Target, a DUF4019 domain-containing protein from Vibrio: MLRILTLLLSCWAASVAASSNRVEQVADAWLTIVDSGEYAVSWRKSDEFFQSQISEEEWLAAVEKARNPLGEKVSRELVDKQVHADLPSAPSGDYLFITYRTDFETKLATKETLILRDNRGHWGVVGYFVE

Starting nanobody: QVKLEESGGGLVQAGGSLRLSCAASERPLALGRRAWFRQAPGAEREFVAVISWVTGSTYYADSVKGRFTISRDNAKVTVYLQMNNLKREDTAVYFCAVILFGVNSPSEEDYNYWGQGTQVTVSS

Structure prediction before any mutation:
């Protein structure tokens, strides 16, 4: 009786932890595509709202300009996460803003901001900024 | 396509104030960054100010710091440029521009969409 209850609680806690880690895994996977220079793939793997805001061609030009001069990523550290419910003039739902401090070959302490949307259980990238 | 419409330009005396508006139509721009540029006759287009939509962070050209304020409306895809203590050298066509993605850059080639411009004329 007591051991069965403990296993159920452990499964519940693991399920919550796995759900929390899933959005960060989506973010990491998407950034890996960008870090590898597969910019067209990064657009195709983004959320539909992102795709409605910028064409693949426009994205390729913008991300090449932002990332190519930086060279390879040396290190990336997640420094902030913020959840925003419903942004003005954007699809309803939850948005996750992740801020990184990233060292590139040519530039240290670069700020990356990644924005993901929960689209009915599917997290996808809707914004990426390098400052 | 994003269409940007500037308004609020006009003729004003030196020392006066104007408020420019930039409204977006056709596509939501909630996650982008919005900027103002200006171009005086015979000059290159120059950066004025930019605002990050979500964070509200702003950056200004040195020539307008302390006189101009960029702001956004919480419920709209509208950005404002409040211009105070206007000088003759502020006479220009003012353009609204949008970055949907990329670095915050004063360089005009980094901006994806542009408005048609609104004339500001400061008389002495």
């Amino acid at each position: 009786m007591l051991r069965i209850l403990t296993l159920l609680l452990s499964c519940w806690a693991a399920s919550v932890a796995a759900s929390s880690n899933r959005v960060e895994q989506v973010a990491d996977a998407w950034l890996t595509i960008v870090d590898s220079g597969e910019y067209a793939v990064s657009w195709r793997k983004s959320d539909e709202f992102f795709q409605s805001q910028i064409s693949e061609e426009e994205w390729l030009a913008a991300v090449e300009k932002a990332r190519n001069p930086l060279g390879e990523k040396v290190s990336r550290e997640l420094v902030d996460k913020q959840v925003h419910a419903d942004l003005p003039s954007a699809p309803s739902g939850d948005y996750l803003f992740i801020t990184y401090r990233t060292d590139f070959e040519t530039k240290l302490a670069t700020k990356e901001t990644l924005i993901l949307r929960d689209n009915r259980g599917h997290w996808g990238v809707v914004g990426y900024f390098v400052e | 396509q994003v269409k940007l419409e500037e308004s609020g330009g006009g003729l004003v005396q030196a020392g006066g104030s104007l408020r420019l508006s930039c409204a977006a139509s056709e596509r939501p721009l909630a996650l982008g960054r919005r900027a103002w540029f200006r171009q005086a006759p015979g000059a290159e287009r120059e950066f004025v100010a930019v605002i990050s939509w979500v964070t509200g962070s702003t950056y200004y050209a040195d020539s307008v710091k302390g006189r101009f304020t960029i702001s956004r409306d919480n419920a709209k895809v509208t950005v404002y440029l409040q211009m105070n203590n206007l000088k003759r050298e502020d006479t220009a066509v003012y353009f609204c521009a949008v970055i949907l993605f990329g670095v915050n850059s004063p360089s005009e080639e980094d901006y994806n969409y542009w408005g048609q411009g609104t004339q500001v004329t400061v008389s002495s």

The site spans target helices (F49, Q53, W59, K65, A66), strands (F97, V126, F129 to E131) and a loop (S89, A90). Numbering is sequential along each chain, not an antibody scheme, and all mutations are in the binder. Every structure and outcome here is computed, with nothing measured at the bench.

## Candidate 1: R27Q, D110W

In CDR1, R27 hydrogen-bonds to the backbone of target Q53, while D110 in CDR3 forms a salt bridge with target K65. The pair is predicted to be damaging. No reliable binding mode emerges, and neither mutation can be blamed alone.

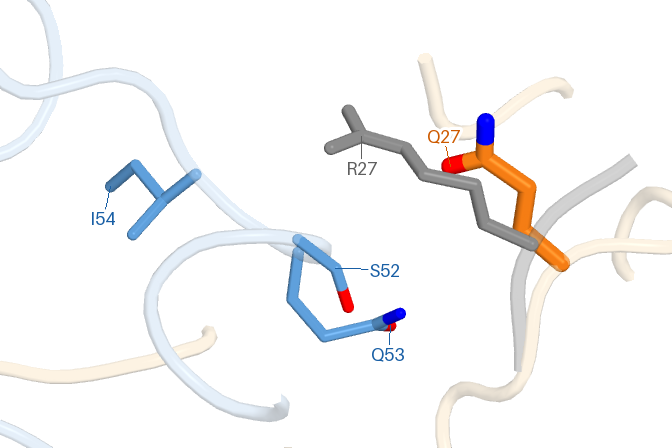
R27Q near target S52, Q53 and I54, with the old side chain gray, the new orange and the target blue. In every panel, a dashed line is a polar contact in that particular model; the description keeps to bonds found in a majority of the models.

## Candidate 2: R27S, L31W, V54W, L100W

R27 touches target Q53, L31 (CDR1) meets F49 and V126, V54 (CDR2) meets F97, and L100 (CDR3) meets Q53 and I54. This candidate is expected to be a weaker binder. Its placement is uncertain; three tryptophans may crowd the interface.

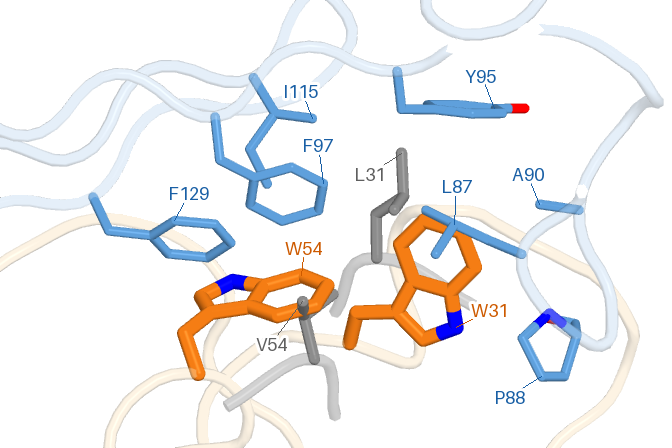
L31W and V54W with target L87, Y95, F97, I115 and F129.

## Candidate 3: R27A, G102K, E109T, Y113V

Three CDR3 positions change alongside R27. G102 grazes target A66 and Y128 to V130, E109 pairs with K65, and Y113 hydrogen-bonds to E58. Predicted binding worsens, without a dependable pose. Losing several polar contacts is a possible cause.

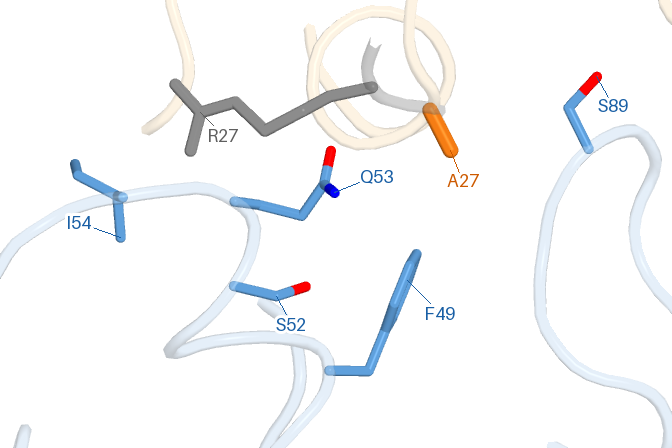
R27A, laid onto the parent's pose, near target F49, Q53 and S89.

## Candidate 4: V54R, G102Q, V103I, E109Y

V54 rests on target F97, G102 skims the strand around F129, V103 (CDR3) contacts A66 and V130, and E109 pairs with K65. The set is predicted to be damaging. The geometry is unresolved, though arginine may suit the hydrophobic F97 surface poorly.

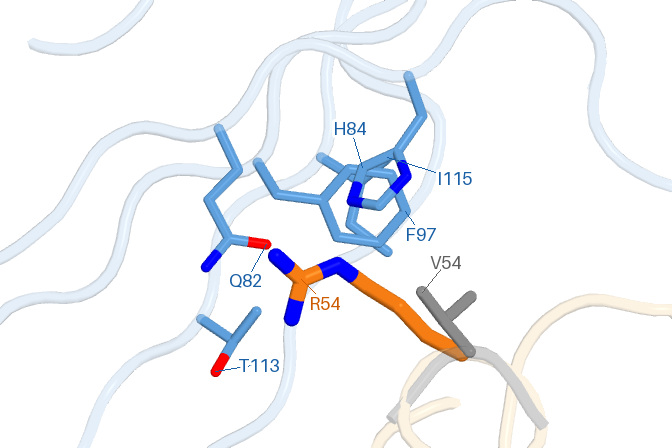
V54R, laid onto the parent's pose, near target H84, F97 and I115.

## Candidate 5: D110E

D110 lies against target K65 in a salt bridge. The mutation is predicted to be tolerated, with no gain, so the parent stays. E110 still touches K65 but loses the bridge, suggesting that exact pairing matters little.

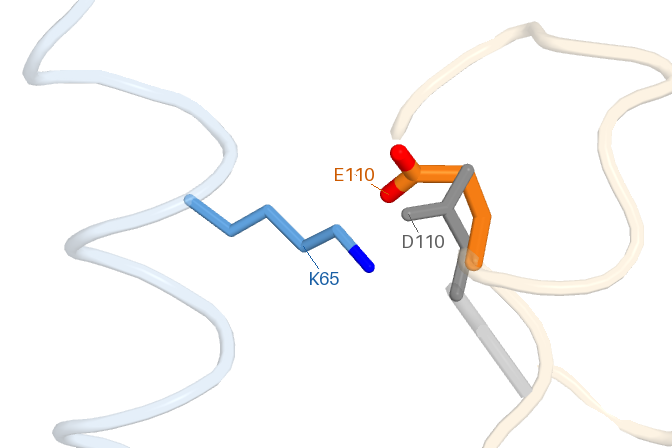
D110E beside target K65.

## Candidate 6: L100I

L100 sits against target Q53 and I54. Expected binding is about the same, and leucine is kept. I100 only brushes target F129, so the original packing appears dispensable in this parent.

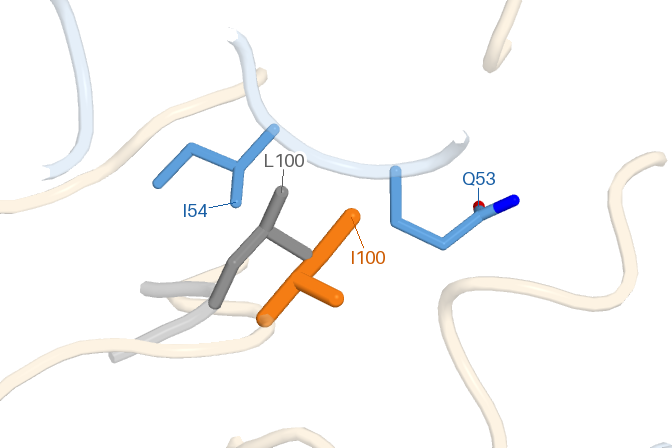
L100I with target Q53 and I54.

## Candidate 7: R27T, R33E, F101V, V103L

R27 contacts target Q53, and R33 (CDR1) touches F129 and pairs with E131. F101 (CDR3) meets target W59 and A62, and V103 meets A66 and V130. The candidate is predicted to bind worse. It cannot be placed reliably, but repulsion between binder E33 and target E131 could contribute.

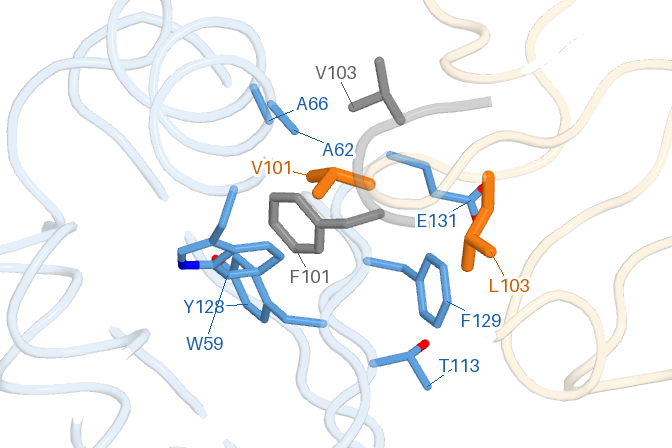
F101V and V103L with target W59, A62, A66 and F129.

## Candidate 8: P28F, L31F, R33Y, V103T

P28 (CDR1) touches target F49 and S89, L31 touches F49 and V126, R33 engages F129 and E131, and V103 meets A66 and V130. The combination is predicted to be advantageous and becomes the parent.

F31 now nestles among target L87, Y95, F97, I115 and F129. Hydrogen bonds join the F28 backbone to that of target S89, Y33 and binder S52 to target E131, and T103 to the target V130 backbone. R27 lets go of Q53. Fuller hydrophobic packing and the new bonds probably help, though their shares cannot be separated.

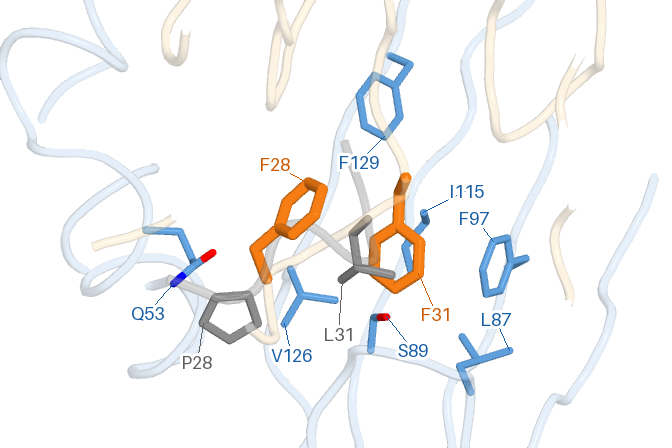
L31F and P28F with target L87, S89, F97, I115 and F129.

## Candidate 9: F31T, G102L

F31 fills that hydrophobic patch, and G102 now makes backbone hydrogen bonds with target Y128 and V130. A far weaker binder is expected. No trustworthy pose remains, perhaps because aromatic packing and strand pairing suffer together.

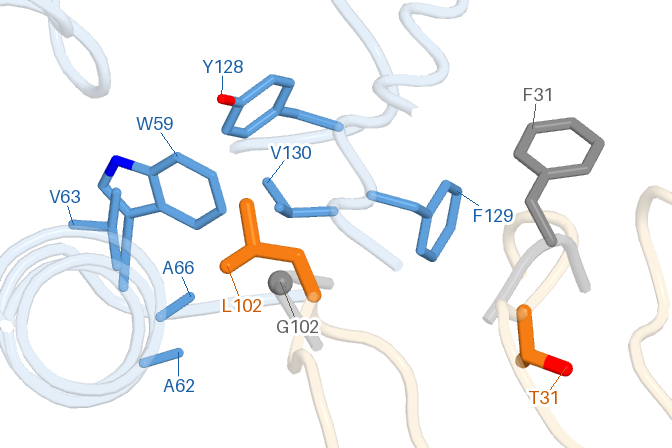
F31T and G102L, with target W59, A66, Y128 and V130 drawn.

## Candidate 10: G102L

G102, paired with the target's Y128 and V130 backbone, now changes alone. This is predicted to be damaging. L102 touches target E131 but loses the pairing, and hydrogen bonds from binder F28, S52 and T103 disappear. Glycine likely permits a close approach that leucine obstructs.

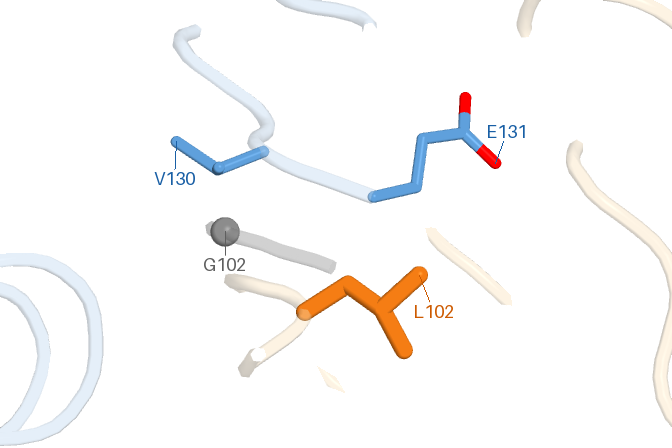
G102L near target V130 and E131, with the parent laid onto the new pose.

## Candidate 11: G32H, T103Y

G32 (CDR1) lightly touches target F129, while T103 contacts A66 and bonds to the V130 backbone. The candidate is predicted to bind worse. H32 gains no contact, and Y103 makes a backbone bond to V130 but leaves A66. Binder F28 and S52 lose their hydrogen bonds, suggesting that the added bulk shifts the loops.

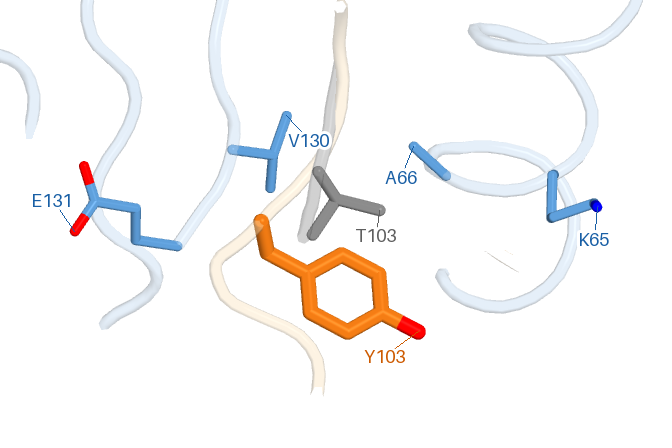
T103Y with target K65, A66, V130 and E131.

## Candidate 12: R27Y, F31L, T55I, T103K

R27 skims target Q53 and P88 to A90, and T55 (CDR2) skims K111 and E131. F31 occupies the hydrophobic patch, and T103 holds target A66 and V130. The mutations are predicted to be severely damaging. Without a credible pose the cause is unclear, though losing the F31 ring may contribute.

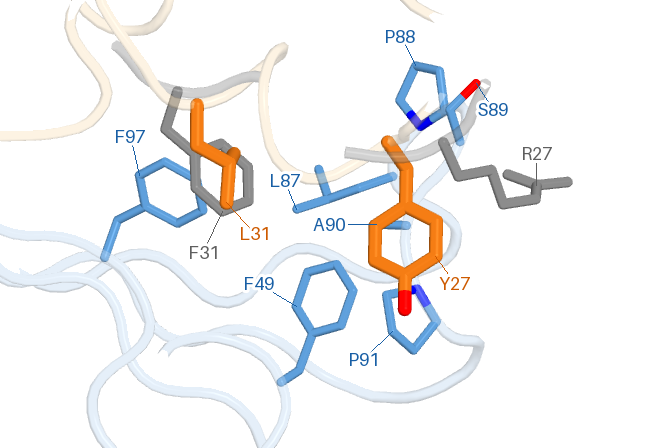
F31L and R27Y with target F49, L87, S89 and F97.

## Candidate 13: T55S

T55 makes only glancing contact with target K111 and E131. The serine variant is expected to be a stronger binder and becomes the parent. S55 hydrogen-bonds to E131, perhaps because removing the methyl group frees the hydroxyl to face the carboxylate.

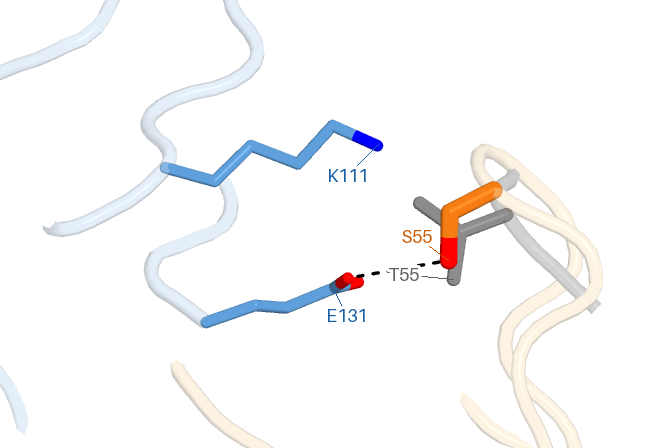
T55S with target K111 and E131.

## Candidate 14: I99K

I99 in CDR3 has no lasting contact with the target. With lysine here, the nanobody is predicted to bind far worse. Its placement is uncertain, and interface contacts offer no explanation. A charge might disrupt internal packing that supports CDR3.

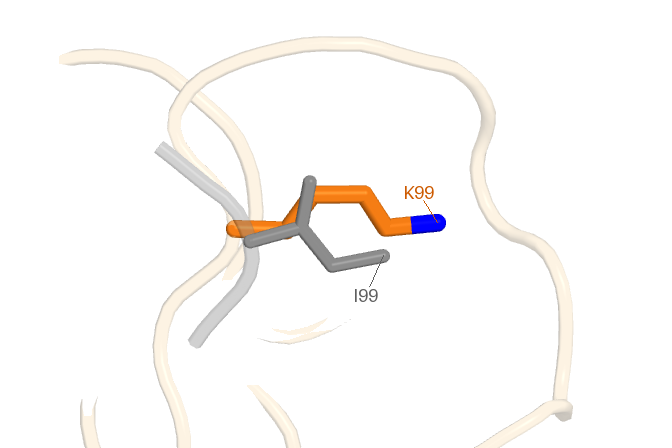
I99K, with no target residue close enough to draw.

## Candidate 15: L29I, F101M

L29 (CDR1) touches target F49 and V126, and its backbone bonds to Q53. F101 lies against target F50, I54, W59 and F129. The pair is predicted to be strongly advantageous and is carried forward.

I29 keeps those contacts and adds target F50 and P91. M101 gives up F50 but reaches target V63 and Y128. Binder framework residue V77 gains contact with target S89, while the S55 bond to E131 is lost. Branched isoleucine and flexible methionine plausibly fit these hydrophobic surfaces more closely, but neither is tested alone.

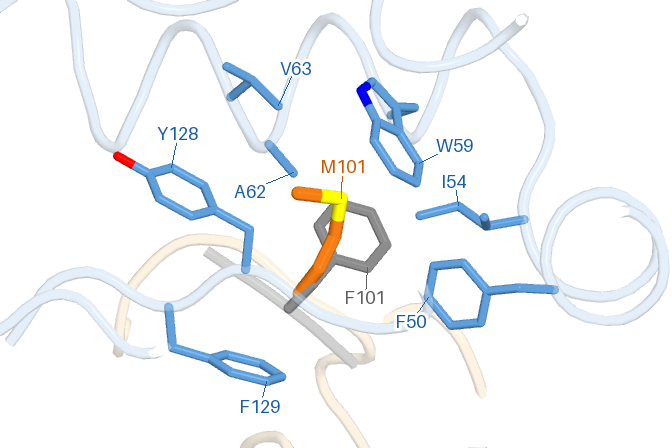
F101M among target F50, I54, W59, V63, Y128 and F129.

## Candidate 16: G102L, N104P

G102 pairs with the backbone of target Y128 and V130, while N104 (CDR3) has no persistent target contact. Predicted binding is far worse, so the parent stands. No convincing pose emerges; leucine probably hinders pairing again, and proline may further constrain the loop.

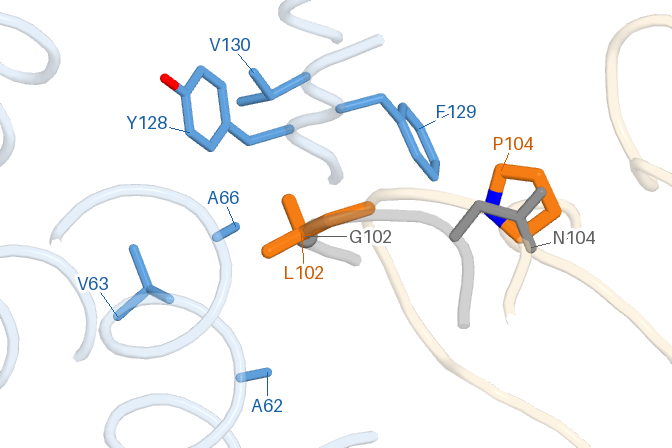
G102L and N104P near target A66, Y128, F129 and V130.

## Final design

Candidate 15 is the best overall and is predicted to bind far better than the start, with a confidently modelled interface. It carries P28F, L29I, L31F, R33Y, T55S, F101M and V103T.

Final sequence: QVKLEESGGGLVQAGGSLRLSCAASERFIAFGYRAWFRQAPGAEREFVAVISWVSGSTYYADSVKGRFTISRDNAKVTVYLQMNNLKREDTAVYFCAVILMGTNSPSEEDYNYWGQGTQVTVSS

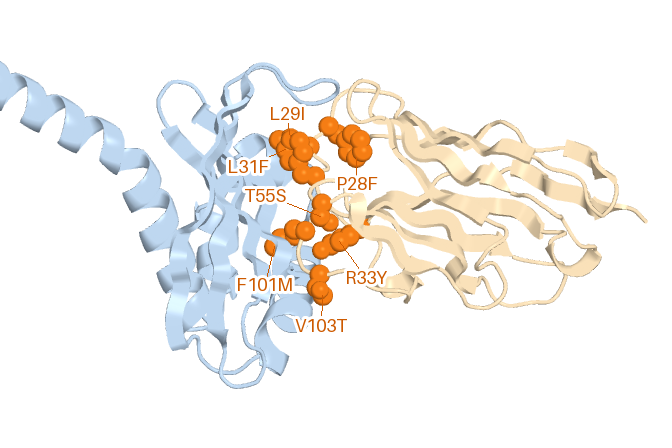
The final complex, with the target pale blue, the binder pale orange and mutated side chains as orange spheres.

The predictions favor hydrophobic side chains in three places: an aromatic at binder 31 against target Y95, F97 and F129, isoleucine at 29 against F49 and F50, and methionine at 101 between W59 and Y128. Support for these comes from combined mutations.

Around them, the predictions favor hydrogen bonds: G102 and a small polar T103 along the target's Y128 to V130 backbone, the F28 backbone against target S89, and hydroxyls at binder 33, 52 and 55 near target E131. Conservative changes at 100 and 110 appear tolerated. The predictions argue against leucine at 102, lysine at 99 and added bulk at 32 and 103 together, and suggest caution about replacing F31.